Biochemist: Our target is a TF-B3 domain-containing protein from Salicaceae, the willow family, and the sequence may be just one domain of it.

The target sequence: MKVTTTLQLRKTRHSSESSSSVDGSISIIYAQNFRPYTIDEENVNRTLEMEVMAKLLSKSDTTNNRLEFPTKRLRFFLLPFGRNSIEFDAFDMLNQPWRLKISVRNQGKYLRPWISGQWSTYVLHKGLREGDRVILTMHEQENGVRTYCIKAERKHFGFWYSIDQ

The starting design, a 72-residue minibinder: MEELEKIKDPKLMKKMKKAFKELKKFLKENGVSDEEIDKLEKEILKAIKEDPDNPEEIYKMLKEFLKALKKQ

Folding the sequences together gives this model.
């Protein structure tokens, strides 16, 4: 069981829950700004949250419609056999959808996939720049329905804070 | 806090003190521990110390940070 999930529930949590710190000691601001607000308290218990990717953006990530994506993380997507791309919606902290596309070139084991679609539009809308951090999460319900969330963070004074506005 | 007194522009010094005070108050009101607030304070003061001739950039970063926190 991940303590991080428990932290997210504490922002809207039951009165009896402990406020003791967890693995998220690095980011008080992080815990306050993490979750899409469309998930109410009654539904959170049945949704598994998994981190798909957390990446420090390079200059090229912010100037091209191409965010490099690690091959091992493709397991979080149901890429149809014979297809070399899949589109999905990622919801930001304001519950706005961003249609993203994961593409894979060829069948090569060493090819690195990338994210495109509305990625460059997301970068411009949020004012992302080199050194910012993007975190993509997947939430799977018991019925197998998968939803994806995206958020962006910036670092000042040694601390990460949310820049989704 | 003594580092703030070394800011040459009195107007900027006042703005910096006000922003710093507001940040600490906001964090305390939102349940942030004194330890974490002290850690953040030390990082801000370190940033000011490392660039004593151009505190305006630190002020901009502080305002950006505080604005982002309040929009949560």
């Amino acid at each position: 069981m991940k303590v991080t999930t428990t932290l997210q529930l504490r922002k809207t949590r039951h009165s009896s829950e402990s406020s003791s710190s967890v693995d998220g000691s690095i980011s008080i601001i992080y815990a306050q700004n993490f979750r899409p607000y469309t998930i109410d308290e009654e539904n959170v218990n049945r949704t598994l949250e998994m981190e798909v990717m957390a990446k420090l953006l390079s200059k090229s990530d912010t100037t091209n419609n191409r965010l490099e994506f690690p091959t091992k993380r493709l397991r979080f997507f149901l890429l149809p056999f014979g297809r070399n791309s899949i589109e999905f919606d990622a919801f930001d902290m304001l519950n706005q959808p961003w249609r993203l596309k994961i593409s894979v070139r060829n069948q090569g084991k060493y090819l690195r996939p990338w994210i495109s679609g509305q990625w460059s539009t997301y970068v411009l809308h949020k004012g992302l720049r080199e050194g910012d951090r993007v975190i993509l999460t997947m939430h799977e319900q018991e019925n197998g329905v998968r939803t994806y969330c995206i958020k962006a963070e910036r670092k000042h004074f040694g601390f990460w804070y949310s820049i989704d506005q | 806090m003594e580092e703030l007194e070394k800011i040459k522009d009195p107007k900027l010094m006042k703005k910096m003190k006000k922003a710093f005070k507001e940040l600490k108050k906001f964090l305390k009101e939102n349940g942030v521990s004194d330890e974490e607030i002290d850690k953040l304070e030390k990082e801000i003061l370190k940033a000011i110390k490392e660039d004593p001739d151009n505190p305006e950039e630190i002020y901009k970063m502080l305002k950006e940070f505080l604005k982002a926190l309040k929009k949560q």

Where do they meet?

Structural biologist: Binder helices 3 and 4 face a strand-and-loop region of the target that presents His156, Phe157, Phe159 and Tyr161, with Arg129 and Arg154 alongside. All structures and outcomes here are computed rather than measured, so real binding may differ.

Biochemist: Round one is Met61→Phe in binder helix 4, where methionine rests against the target's His156 and Phe157. What happens?

Structural biologist: Computed binding goes down sharply, and the binder cannot be placed reliably. A rigid ring probably fits poorly where a flexible chain lay. The starting design remains the running best.

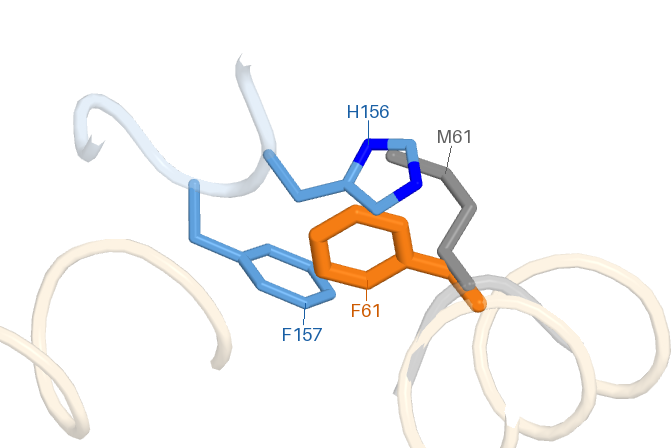
Met61→Phe laid onto the earlier pose, with the old side chain gray, the new one orange, and target His156 and Phe157 blue. Only one of the repeated predictions is pictured each time, with dashes for its possible hydrogen bonds; the text goes by what most predictions agree on, which may be fewer bonds.

Biochemist: What about Met13→Arg in helix 2? That methionine has no consistent contact with the target.

Structural biologist: It is predicted to be neutral and is not kept. Arginine finds no steady partner either, although the pose shifts and binder Gln72 gains a hydrogen bond to the backbone of target Ser162.

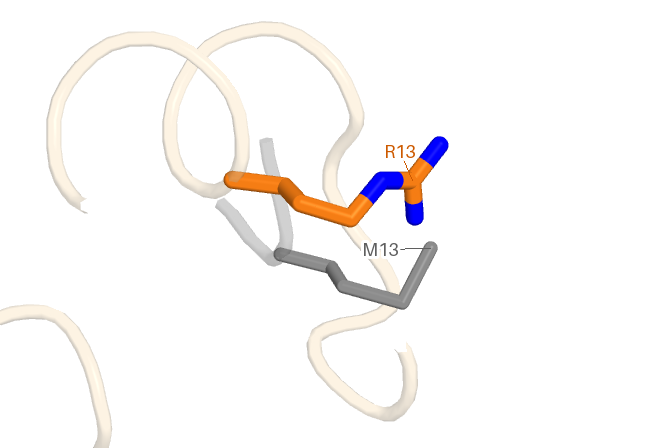
Met13→Arg, with no target residue near enough to draw.

Biochemist: Glu64 in helix 4 forms salt bridges with target Arg129 and Arg154 and a hydrogen bond to His156. How does Glu64→Lys fare?

Structural biologist: It ranks far lower, with no dependable binding arrangement. The likely cause is charge reversal, which puts a positive side chain opposite positive arginines.

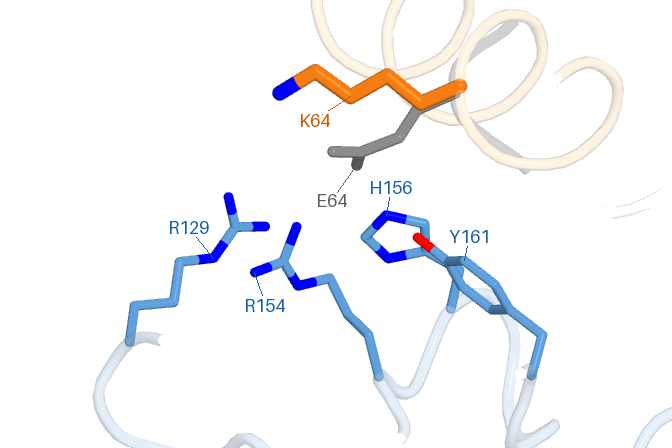
Glu64→Lys laid onto the earlier pose, near target Arg129, Arg154, His156 and Tyr161.

Biochemist: And Glu36→Lys in helix 3, where glutamate makes no stable target contact?

Structural biologist: Computed binding is about the same, so glutamate stays. The binder shifts and lysine grazes target Ser25 and Phe159, apparently too lightly to matter.

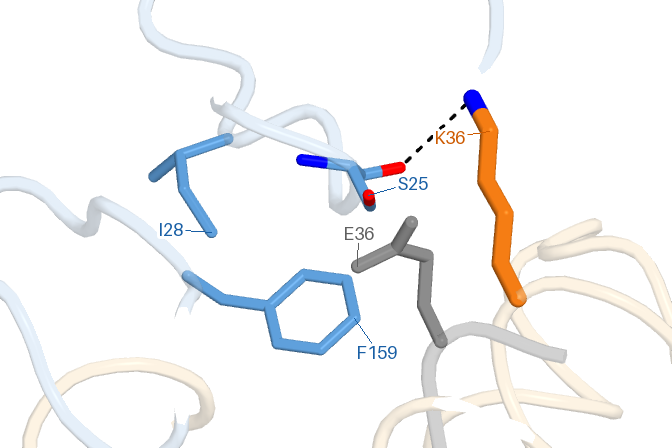
Glu36→Lys with target Ser25, Ile28 and Phe159.

Biochemist: Glu64→Tyr returns to the partner of target Arg129, Arg154 and His156. What does a ring do there?

Structural biologist: This variant is expected to be a much weaker binder, and its placement is uncertain. Tyrosine can form hydrogen bonds, but a bulky, uncharged ring presumably cannot stand in for the salt bridges.

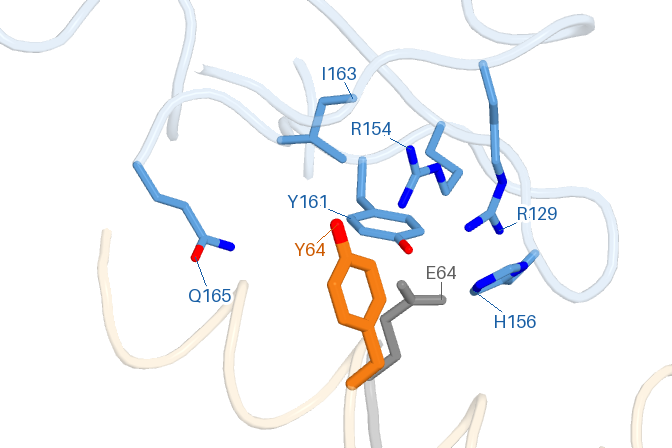
Glu64→Tyr overlaid on the earlier pose, among target residues including Arg129, Arg154 and His156.

Biochemist: Ile44 in helix 3 packs against target Phe157. What comes of Ile44→Arg?

Structural biologist: It is predicted to be strongly deleterious, and no convincing complex emerges. Burying a charge in the nonpolar packing around that ring is probably costly.

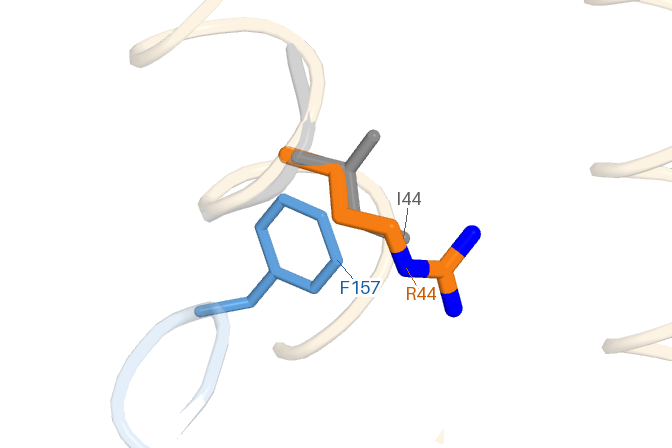
Ile44→Arg laid onto the earlier pose beside target Phe157.

Biochemist: Next is Glu64→Met, again replacing the glutamate that engages target Arg129, Arg154 and His156.

Structural biologist: It ranks lower, though less drastically than lysine or tyrosine, and also lacks a trustworthy pose. Methionine is flexible and adds no positive charge, which may soften the loss. All three replacements remove the carboxylate, suggesting that the negative charge is what counts.

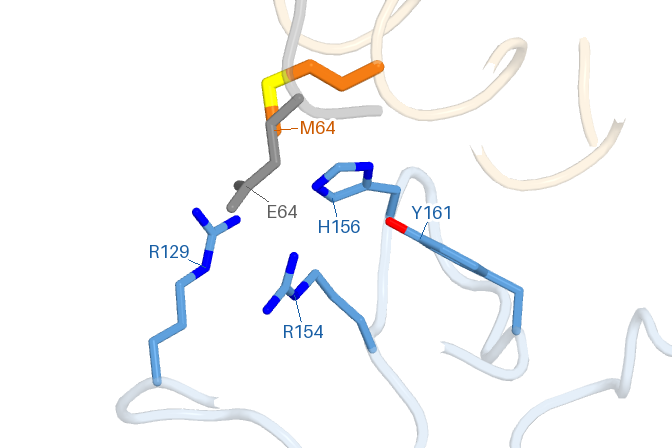
Glu64→Met with target Arg129, Arg154, His156 and Tyr161.

Biochemist: How about Leu62→Pro? That leucine in helix 4 touches target Phe157.

Structural biologist: Computed binding drops steeply, leaving no well-defined pose. Proline lacks the backbone hydrogen a helix needs for hydrogen bonding, so it may distort helix 4 as well as remove leucine's packing.

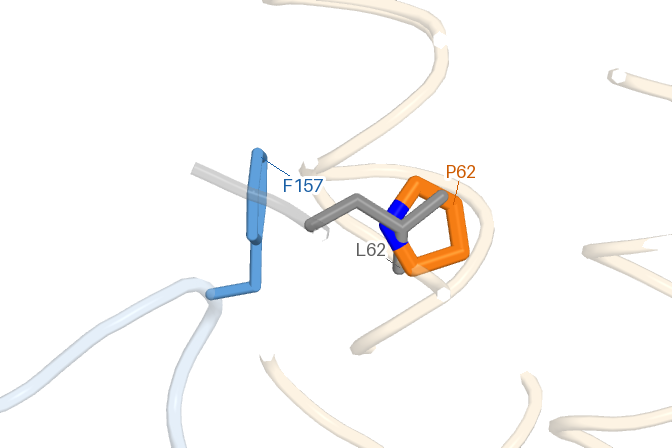
Leu62→Pro beside target Phe157.

Biochemist: Glu36→Arg revisits the helix 3 glutamate with no regular target partner. Does anything change?

Structural biologist: The substitution is predicted to be harmless, but offers no gain and is set aside. Arginine makes no lasting contact either. Together with lysine, it suggests that the sign of the charge matters little here.

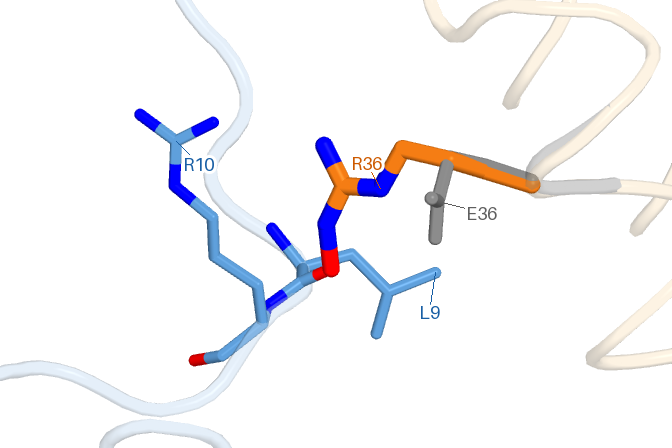
Glu36→Arg with the old binder laid onto the new pose, near target Leu9 and Arg10.

Biochemist: Glu43 in helix 3 lies against target Phe157. What does Glu43→Tyr do?

Structural biologist: It is predicted to be harmful, and the binder's position becomes unclear. Aromatic rings often pair well, but there may be no room for another at this spot.

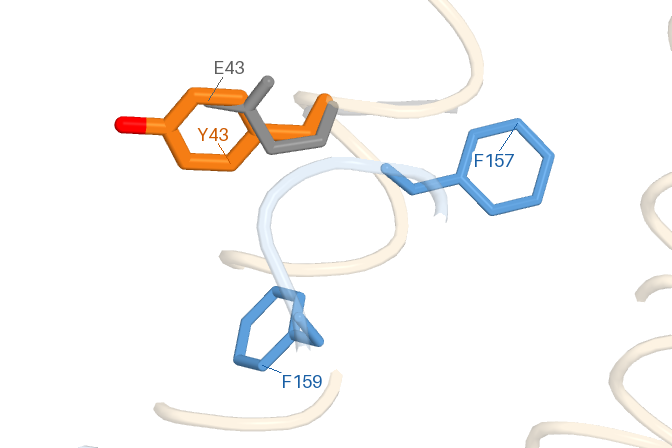
Glu43→Tyr overlaid on the earlier pose, with target Phe157 and Phe159.

Biochemist: And Glu43→Asp, at that same contact with target Phe157?

Structural biologist: That ranks lower too, again without a reliable placement. Aspartate keeps the charge but is one methylene shorter. Both results suggest that glutamate's length and slim shape suit the target ring.

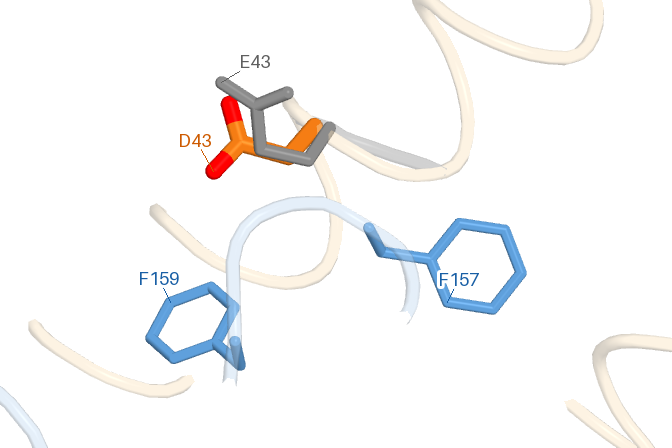
Glu43→Asp overlaid on the earlier pose, with target Phe157 and Phe159.

Biochemist: Leu69 in helix 4 packs against target Ile29. How does Leu69→Ile compare?

Structural biologist: It ranks about level, so the starting design is still the running best. The pose moves, isoleucine only brushes Ile29, and binder Phe65 loses its contact with target Phe157. Those losses have no evident cost in this variant.

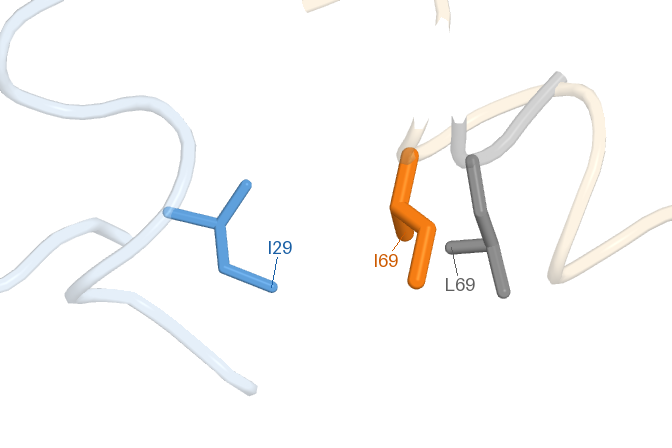
Leu69→Ile beside target Ile29.

Biochemist: What about Glu36→Ile, at the helix 3 position where glutamate has no steady hold on the target?

Structural biologist: Computed binding goes up, and this becomes the running best. Isoleucine has no consistent target contact itself, but the binder repositions. Its Phe26 and Asn30 now pack against target Leu9, and its Leu40 against target Phe157. Since lysine and arginine are neutral here, a nonpolar side chain may help indirectly, by changing how the binder sits.

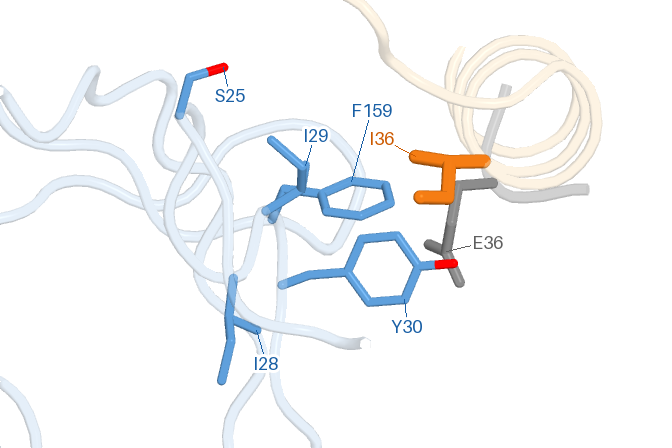
Glu36→Ile with target Ser25, Ile28, Ile29, Tyr30 and Phe159.

Biochemist: With Ile36 carried forward, the next round is Ala68→Thr in helix 4. Alanine sits against target Tyr161.

Structural biologist: The variant is expected to be a weaker binder, so alanine stays. Threonine touches target Tyr161 and Ile163, and binder Leu69 also reaches Tyr161. Binder Asn30 trades packing on target Leu9 for a backbone-to-backbone hydrogen bond with Arg10, while binder Gln72 loses its hydrogen bond to the Leu9 backbone and packs on that residue instead. These mixed changes do not clearly explain the result, though threonine's branched shape suits a helix less well than alanine's.

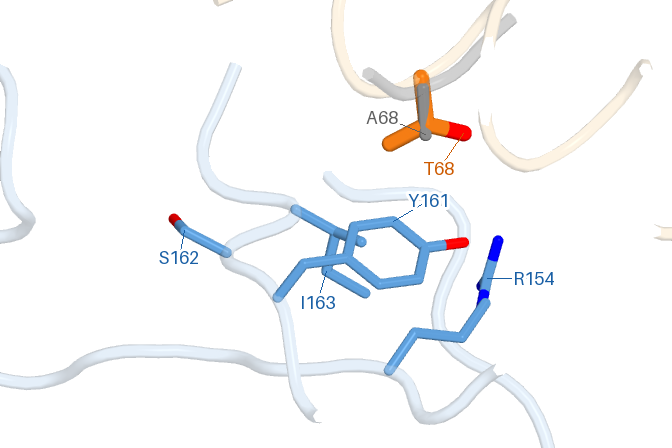
Ala68→Thr with target Arg154, Tyr161, Ser162 and Ile163.

Biochemist: Ile44→Phe changes the helix 3 isoleucine that contacts target Phe157. How does it rank?

Structural biologist: It ranks higher and joins Ile36 in the running best. Phenylalanine meets the same Phe157, perhaps with a broader, ring-against-ring fit. Set beside the arginine result, this points to a position that accepts bulk if it is nonpolar.

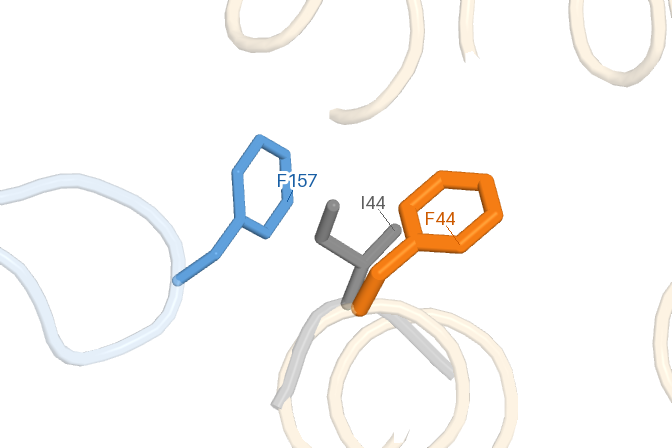
Ile44→Phe with the old binder laid onto the new pose, beside target Phe157.

Biochemist: In that design, Leu40 in helix 3 leans on target Phe159. What follows from Leu40→Arg?

Structural biologist: It is predicted to be very harmful, with no credible docking arrangement, and leucine is retained. As at position 44, a charged group seems ill suited to covering the target's phenylalanines.

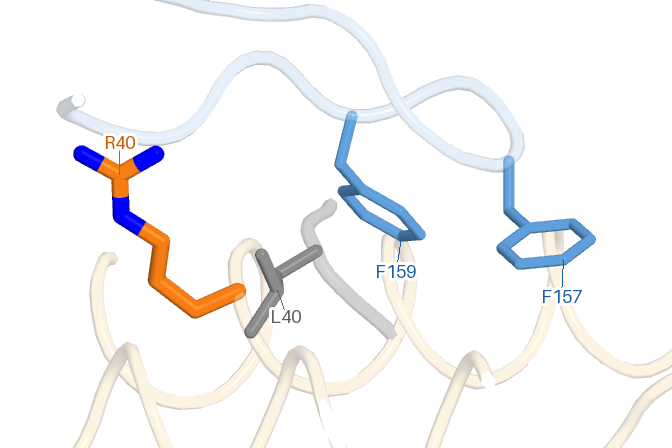
Leu40→Arg with target Phe157 and Phe159.

Biochemist: Phe65 in helix 4 now contacts target His156, Phe157 and Tyr161. What about Phe65→Met?

Structural biologist: It is predicted to be beneficial and enters the running best. Methionine keeps those partners and adds target Leu7. As the pose adjusts, binder Asn30 gains a backbone-to-backbone hydrogen bond with target Arg10, and binder Gln72 packs against target Leu9. Both contacts also appear with Ala68→Thr, so the likelier explanation is that a flexible chain settles more easily among the rings.

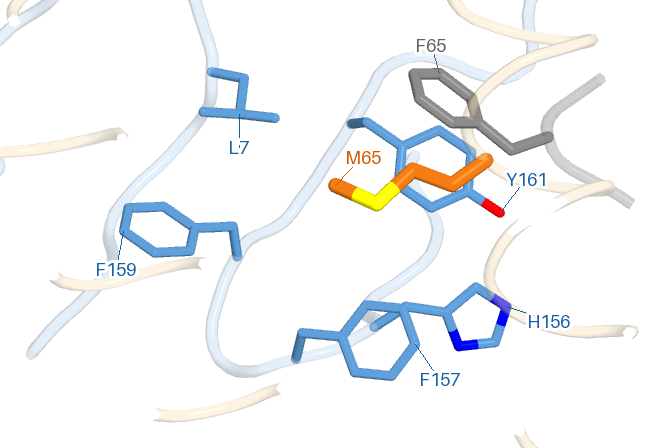
Phe65→Met with target Leu7, His156, Phe157, Phe159 and Tyr161.

Biochemist: Asn30 in helix 2 packs against target Leu9 and has that backbone bond to Arg10. What does Asn30→Ser do?

Structural biologist: Computed binding is essentially unchanged, and asparagine stays. Serine preserves both interactions, plausibly because a bond between backbones needs no particular side chain.

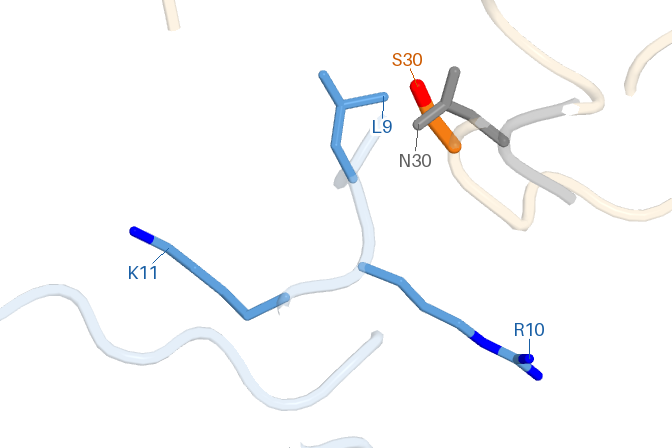
Asn30→Ser with target Leu9, Arg10 and Lys11.

Biochemist: Which design ranks highest overall?

Structural biologist: The one carrying Glu36→Ile/Ile44→Phe/Phe65→Met. It is expected to be a much stronger binder than the start, and its interface is predicted with confidence.

Its sequence: MEELEKIKDPKLMKKMKKAFKELKKFLKENGVSDEIIDKLEKEFLKAIKEDPDNPEEIYKMLKEMLKALKKQ

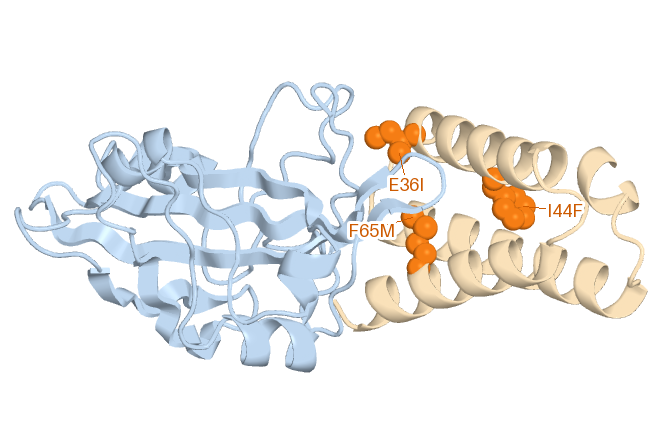
The whole final complex, with the target pale blue, the binder pale orange, and side chains that differ from the start as orange spheres.

Biochemist: So what does this target want from a binder?

Structural biologist: The predictions favor a close-fitting, largely nonpolar surface around target Phe157, supplied by binder Leu40, Glu43, Phe44, Ala47, Ile58, Met61, Leu62 and Met65. Shape matters position by position: a ring is preferred at 44, flexible methionine over phenylalanine at 61 and 65, and glutamate over aspartate or tyrosine at 43. Isoleucine outranks the charged residues tried at 36, and in the final design it joins Lys39 and Leu40 against target Phe159.

Beside that surface, they favor glutamate at 64 to pair with target Arg129, Arg154 and His156, and small alanine at 68 against target Tyr161. Binder positions 13, 30 and 69 tolerate the one substitution tried at each. The changes to avoid, by these predictions, are removing the negative charge at 64, placing arginine at 40 or 44, adding a ring at 43 or 61, and interrupting helix 4 with proline at 62.